Designing a nanobody against a Campylobacterales antitoxin

Target antitoxin, possibly a single domain: MTVLTFSETRKNFASTMDRVVQNREPVIVTRQNREPVVMLSLSDFKSYEETMHLMQSINNANRLNQAIESLERGNGTVRELIEE

Starting nanobody, with each chain numbered sequentially: QVQLVESGGGLVQTGGSLRLSCAASGRTFKDYAMGWFRQAPGKEREFVSSIQPFGLFIFYANSVKGRFTISRDNAKNTVYLQMNSLKAEDTAVYYCAAVEMRRTSSGKPSYDIYWGQGTQVTVSS

In silico complex, binder last:
Amino acid sequence: MTVLTFSETRKNFASTMDRVVQNREPVIVTRQNREPVVMLSLSDFKSYEETMHLMQSINNANRLNQAIESLERGNGTVRELIEE
Amino acid sequence: QVQLVESGGGLVQTGGSLRLSCAASGRTFKDYAMGWFRQAPGKEREFVSSIQPFGLFIFYANSVKGRFTISRDNAKNTVYLQMNSLKAEDTAVYYCAAVEMRRTSSGKPSYDIYWGQGTQVTVSS
Repeated sequence: MTVLTFSETRKNFASTMDRVVQNREPVIVTRQNREPVVMLSLSDFKSYEETMHLMQSINNANRLNQAIESLERGNGTVRELIEE
Repeated sequence: QVQLVESGGGLVQTGGSLRLSCAASGRTFKDYAMGWFRQAPGKEREFVSSIQPFGLFIFYANSVKGRFTISRDNAKNTVYLQMNSLKAEDTAVYYCAAVEMRRTSSGKPSYDIYWGQGTQVTVSS
């Protein structure tokens, strides 16, 4: 995770935003004697909410059975569970 | 595709501690939401804890809050579960999971989930 100072971020603000979005990598912005902040793309923030919800609902018997069967066959993809 | 290998399970007494590890193979570990699940015999697999990329958000099931701590180390492509104050009801096979988000050509998100093979934790009284 990239850490930048306030001055560095201010100087390169647009390019920093572009990098956060394109690389899907948040930036921590520090200031002297201030609590740091994180710059994160809106789409990644939304995906974090969606993946948290997916994990908490994965107990659904149909989704779990399909994931277990895929793992037993050596297949790691469970896209059908996500699209439900 | 990613492969997940859990380790660190074993037999421990009530009140004891264990640390589980889940090593991930493959690229883009930093982009995965990682989680721990457990399944006791005759029961459904249940959520234990999750950690978002870069550790930005961490969640625990109510039954483990305050006793278990999830963490990740992107340099080692590994997620950990520190289990303290273990109880008999914590006995289960513990599974690591990874969720990869990909974008379609339309920009719509698509999610894949990967599972490890599990590691046994047994808590004896």

The site centers on a helical stretch of the target, F45 to I58, with nearby loop residues including M1, E25, P26 and L40. The binder's CDR2 covers target Y48 and the loops, CDR3 meets target E50 and T51, and framework F37 and F47 rest on target M55. All structures and outcomes here are computed, so experiments might show something different. Each trial makes swaps in the parent, the best binder so far.

1. Problem: What does R103G/Y111H/Y114L do? Solution: Predicted binding is reduced. In CDR3, G103 loses the hydrogen bond to target S43, while H111 leaves target E50, T51 and I82 for L54. Position 114 was only marginally in contact, so the other losses probably matter more.

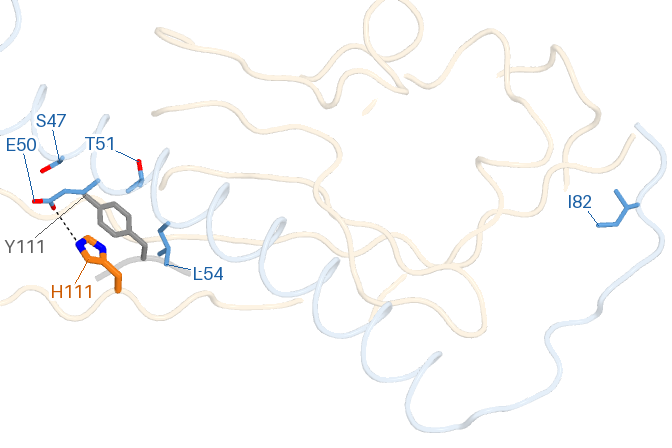
Y111H, with the old side chain gray, the new one orange, and target residues including E50, T51 and L54 blue. Only one of the repeated predictions is pictured each time, with dashes for its possible hydrogen bonds; the text goes by what most predictions agree on, which may be fewer bonds.

2. Problem: How does G35L/R103H/I113L fare? Solution: It badly underperforms in silico. No reliable complex emerges, so contacts cannot explain why. Binder G35 in CDR1 lay near target M55, where a leucine may lack room.

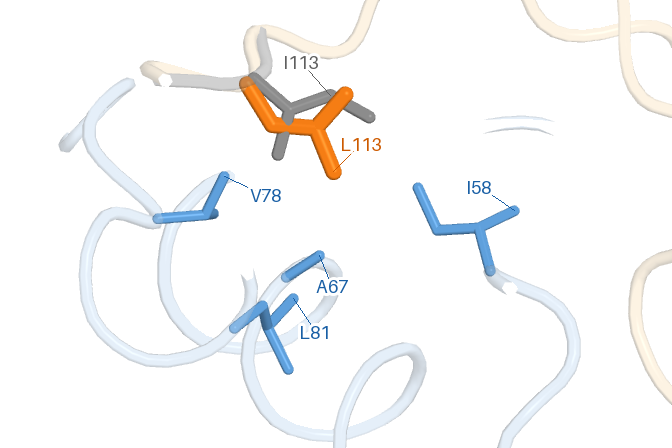
I113L overlaid on the parent's pose, near target I58, V78 and L81.

3. Problem: What follows from Q52L/V99L/Y111V? Solution: The predicted effect is negative. L52 still touches target Y48 and T51 but cannot form glutamine's hydrogen bonds. The small V111 reaches only target L54, and L99 lies against target M55 and I58, perhaps displacing the framework phenylalanines, which lose M55.

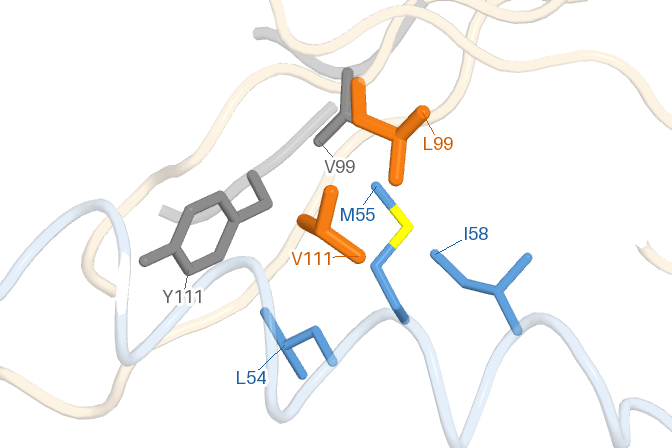
Y111V/V99L near target L54, M55 and I58, with the parent overlaid on the new pose.

4. Problem: What about P53S/S110K/Y111H? Solution: It is predicted to diminish binding. S53 only grazes target Y48, K110 finds no partner, and H111 again settles on target L54. Binder L56 also loses target L40 and Y48, suggesting a looser CDR2.

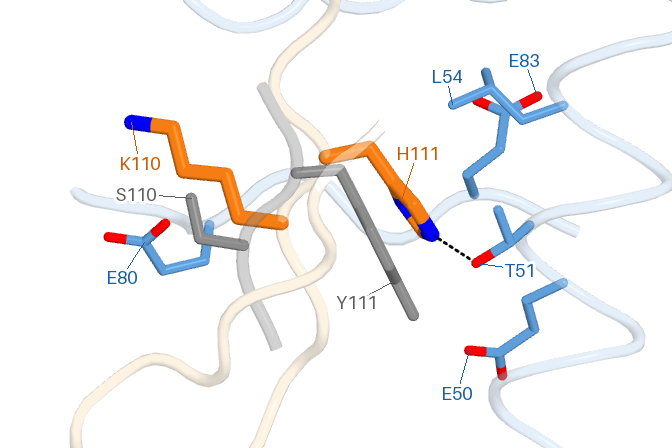
Y111H/S110K near target E50, L54 and E80, with the parent overlaid on the new pose.

5. Problem: How does Q52H/F54N/D112T compare? Solution: Predicted binding is greatly reduced, with no dependable pose to inspect. The swaps replace the binder's hydrogen-bonding glutamine, its ring on target P26 and its salt bridge to target R79, and their effects cannot be separated.

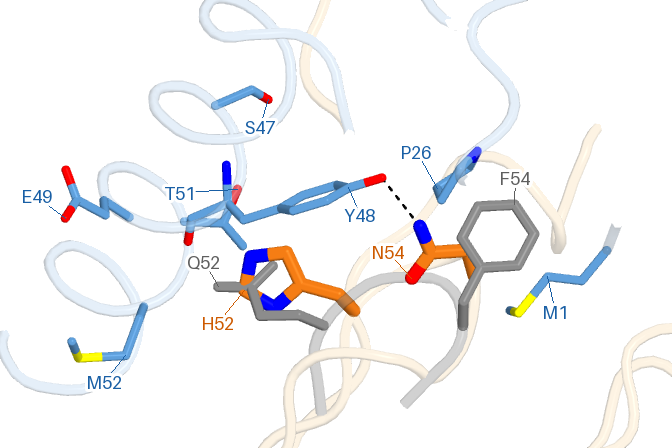
Q52H/F54N with target M1, P26, Y48 and T51.

6. Problem: What happens with P53G/M101N/Y111Q? Solution: It underperforms in silico. N101 touches target Y48 and hydrogen-bonds to T51, but G53 and Q111 disengage and binder Q52 loses its hydrogen bonds. The losses appear to outweigh the gain.

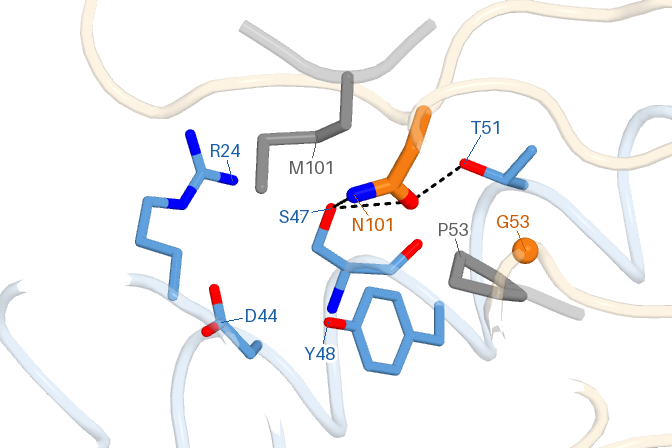
M101N/P53G with target S47, Y48 and T51.

7. Problem: Does F54Y/F57S/D112S change anything? Solution: Predicted binding is about unchanged, and the parent stays. Y54 keeps the contacts with target M1, E25 and P26. S57 gives up target F45 and Y48, and S112 the salt bridge to target R79, losses this combination apparently tolerates.

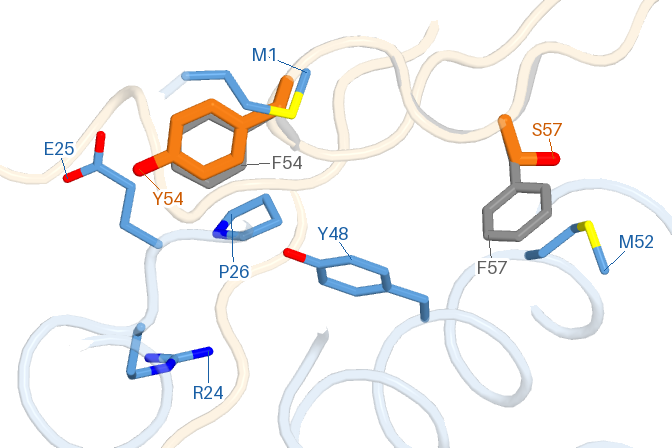
F54Y/F57S near target P26, Y48 and M52, with the parent overlaid on the new pose.

8. Problem: What does Q52M/M101N/Y111F do? Solution: It is predicted to boost binding and becomes the parent. Binder M52 lies against target Y48, T51 and M52, while N101 hydrogen-bonds to target S47 and E50. F111 lacks tyrosine's hydroxyl but adds target L54, L64 and L81, and binder R103 gains a salt bridge to target E50. Matching an amide to polar groups and a nonpolar ring to leucines plausibly helps, though no swap is isolated.

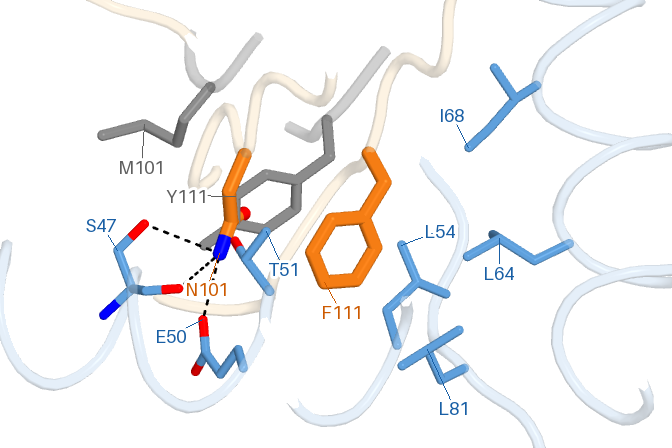
Y111F/M101N near target S47, E50 and L54, with the previous parent overlaid on the new pose.

9. Problem: How does P53L/L56F/P109Q fare? Solution: The predicted effect is strongly negative. L53 spreads over target P26, L40 and Y48, which F56 abandons for I28. Q109 hydrogen-bonds to target E50, but the bulkier CDR2 may unsettle the fit.

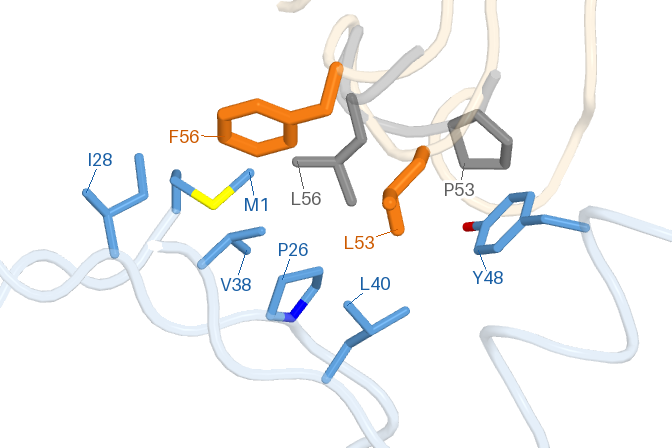
L56F/P53L with target P26, I28, L40 and Y48.

10. Problem: What comes of N101R/F111R/I113V? Solution: It is predicted to be harmful. R111 forms a salt bridge to target E50 and hydrogen bonds nearby but loses target L64 and L81. R101 drops asparagine's hydrogen bonds, V113 loosens, and binder R103 loses its own bridge, so the new charge pair may merely replace an old one.

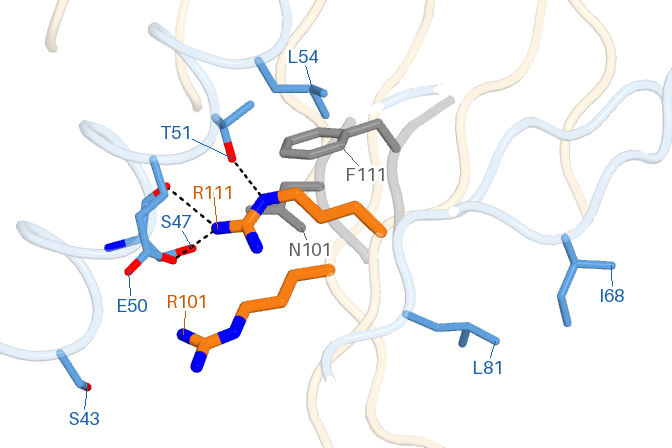
F111R/N101R with target S47, E50, T51 and L54.

11. Problem: What about T104D/K108R/D112S? Solution: It is predicted to be harmless, but is not kept. Positions 104 and 112 remain largely out of contact, and R108 loses target E80. These CDR3 positions seem peripheral.

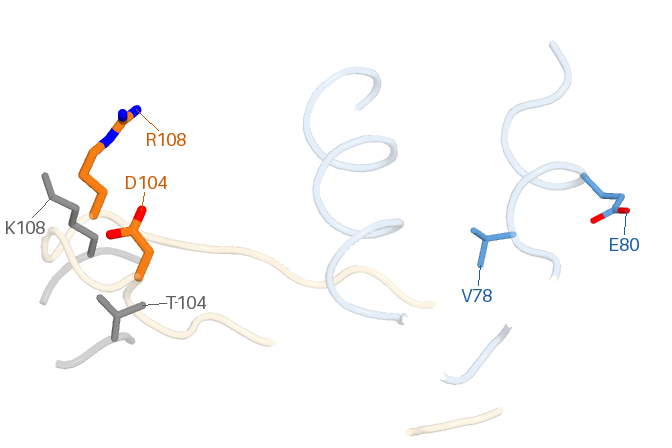
K108R/T104D with target V78 and E80.

12. Problem: How does I58P/S110V/D112N compare? Solution: It outperforms the parent in silico and replaces it. None of the new residues steadily touches the target, so the effect is probably indirect, perhaps through loop shape. As the pose moves, binder F57 gains target L40, binder I113 gains target I58, and N101 trades hydrogen bonding with target S47 for T51.

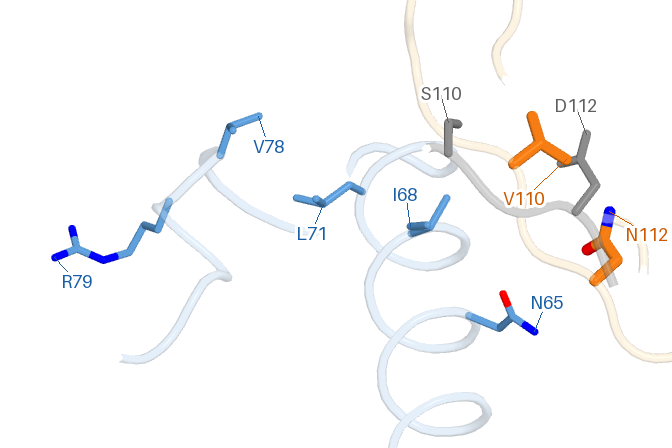
D112N/S110V with target I68, V78 and R79.

13. Problem: What follows from L56A/F59S/P109F? Solution: Predicted binding is sharply reduced. The shortened A56 and S59 lose target L40 and Q56, respectively. F109 gains target E50 and I82, apparently too little to offset the thinner CDR2 surface.

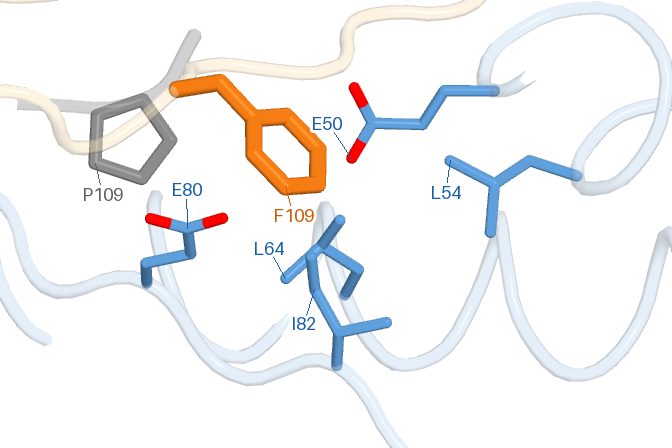
P109F with target E50, L54 and I82.

14. Problem: Does F54L/F57Y/V99P change anything? Solution: It is predicted to be very harmful. L54 exchanges target E25 for M1, and binder Y57 and L56 lose target L40. These modest changes hardly explain the size of the drop. P99 keeps valine's partners but might distort the CDR3 backbone.

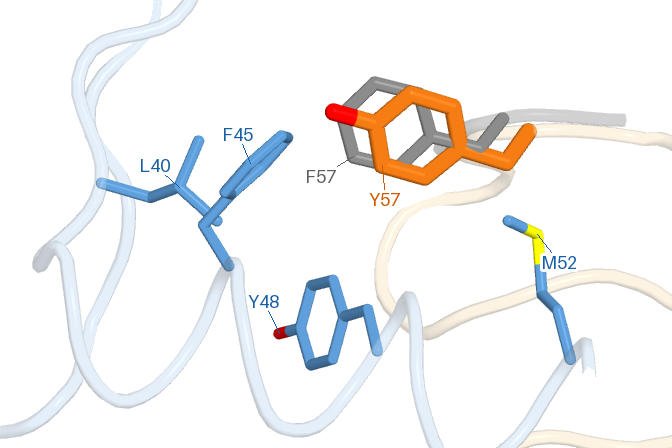
F57Y with target L40, F45, Y48 and M52.

15. Problem: What happens with P53Y/F57G/V99S? Solution: It underperforms severely in silico and yields no trustworthy pose. Possible causes include crowding beside target Y48, removal of the binder's ring from target L40 and F45, and a polar serine facing target M55.

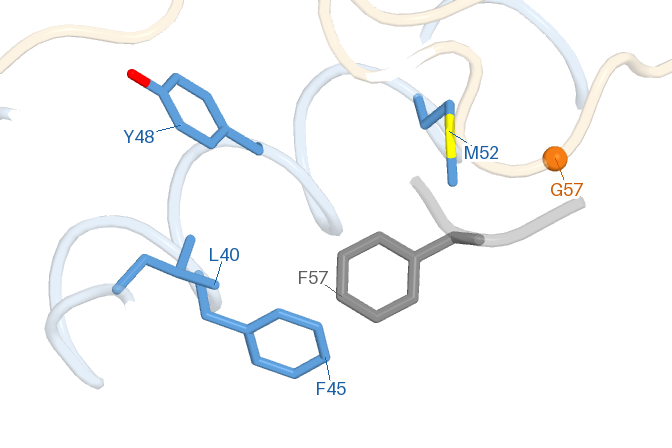
F57G with target L40, F45, Y48 and M52.

16. Problem: How does F54Y/F57Y/V99T fare? Solution: The predicted effect is negative. Y54 adds target M1, but Y57 again misses target L40, and T99 loses target T51. Each swap introduces a hydroxyl, which the largely nonpolar surroundings of 57 and 99 may disfavor.

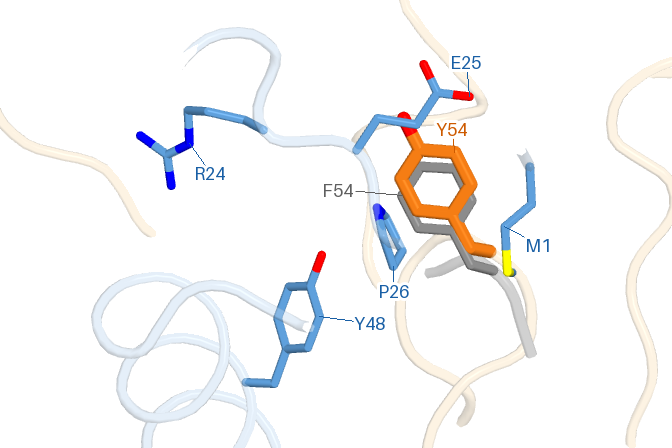
F54Y with target M1, E25 and P26.

17. Problem: What does F54H/P58I/N101M do? Solution: It is predicted to diminish binding. H54 keeps only target P26, and M101 cannot make asparagine's hydrogen bonds to target E50 and T51. The packing gained in trial 12 also disappears, which fits a structural role for binder P58 without proving one.

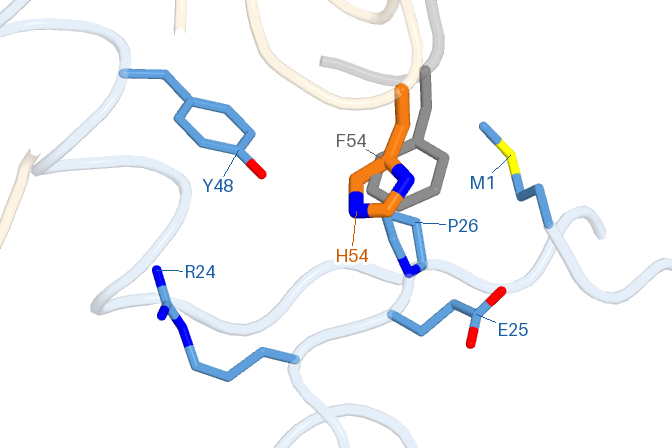
F54H with target E25, P26 and Y48.

18. Problem: What comes of F54H/F57G/E100L? Solution: Predicted binding is reduced. H54 gains a hydrogen bond to the backbone of target R24, and L100 stays out of contact. G57 vacates target L40, F45, Y48 and M52, a broader patch than position 57 gave up in trial 7, which may explain the different outcome.

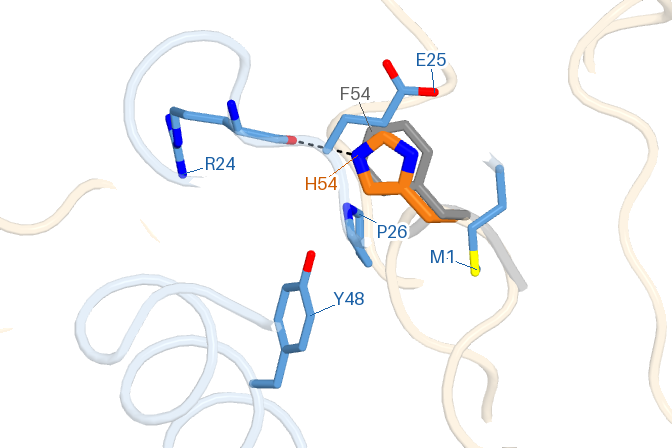
F54H near target R24, E25 and P26, with the parent overlaid on the new pose.

19. Problem: How does A33L/R103S/N112S compare? Solution: The predicted effect is strongly negative. L33 in CDR1 presses on target T51 and M55, while binder S50, L56 and F57 lose target M55, L40 and M52, respectively. Neither new serine makes steady contact, and the leucine may be acting as a wedge.

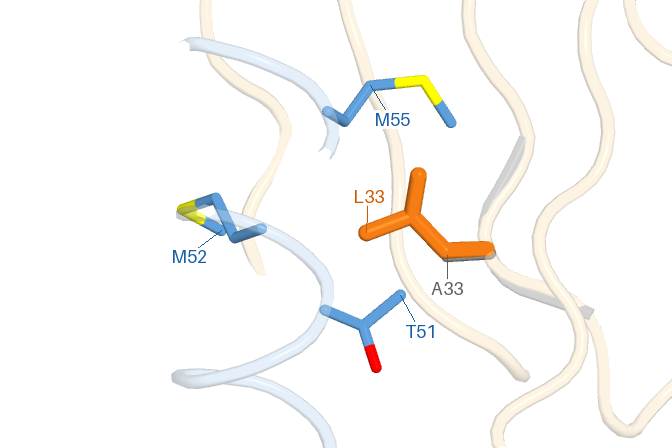
A33L near target T51, M52 and M55, with the parent overlaid on the new pose.

The best design comes from trial 12 and carries Q52M/I58P/M101N/S110V/Y111F/D112N. Its predicted binding is greatly improved over the start, with moderate confidence in the modelled interface.

Final nanobody: QVQLVESGGGLVQTGGSLRLSCAASGRTFKDYAMGWFRQAPGKEREFVSSIMPFGLFPFYANSVKGRFTISRDNAKNTVYLQMNSLKAEDTAVYYCAAVENRRTSSGKPVFNIYWGQGTQVTVSS

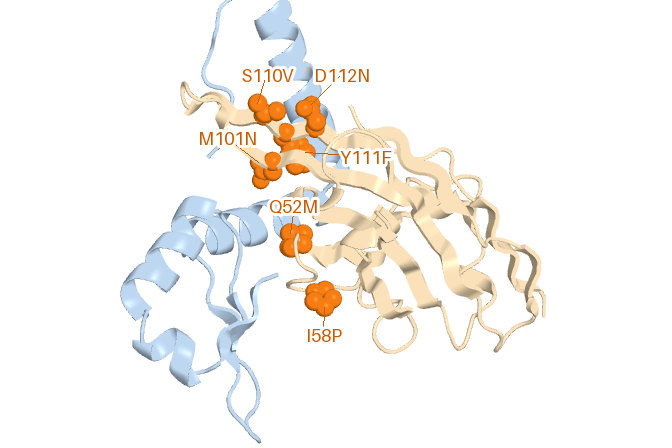
The final complex, with the target pale blue, the binder pale orange, and side chains that differ from the start as orange spheres.

What does this target want from a binder? The predictions favor a broad nonpolar CDR2 face. Binder M52, P53, L56 and F57 surround target Y48, an aromatic ring at 54 covers target E25 and P26, and F59 meets target M52 and Q56. Along the helix, they favor binder F37 and V99 on target M55, F47 on target Q56, and I113 on target I58. They also favor phenylalanine at 111 against target L54, together with asparagine at 101 to hydrogen-bond with target E50 and T51. Binder P58, V110 and N112 are favored as a set, despite making no steady contact.

The predictions argue against extra bulk at binder 33 and 35, replacing P53 or V99, shrinking 56 and 59, and putting small, strongly polar or charged residues at 111. A new salt bridge or hydrogen bond does not appear to compensate for lost packing. Because swaps always come in groups, each single-position preference remains an inference.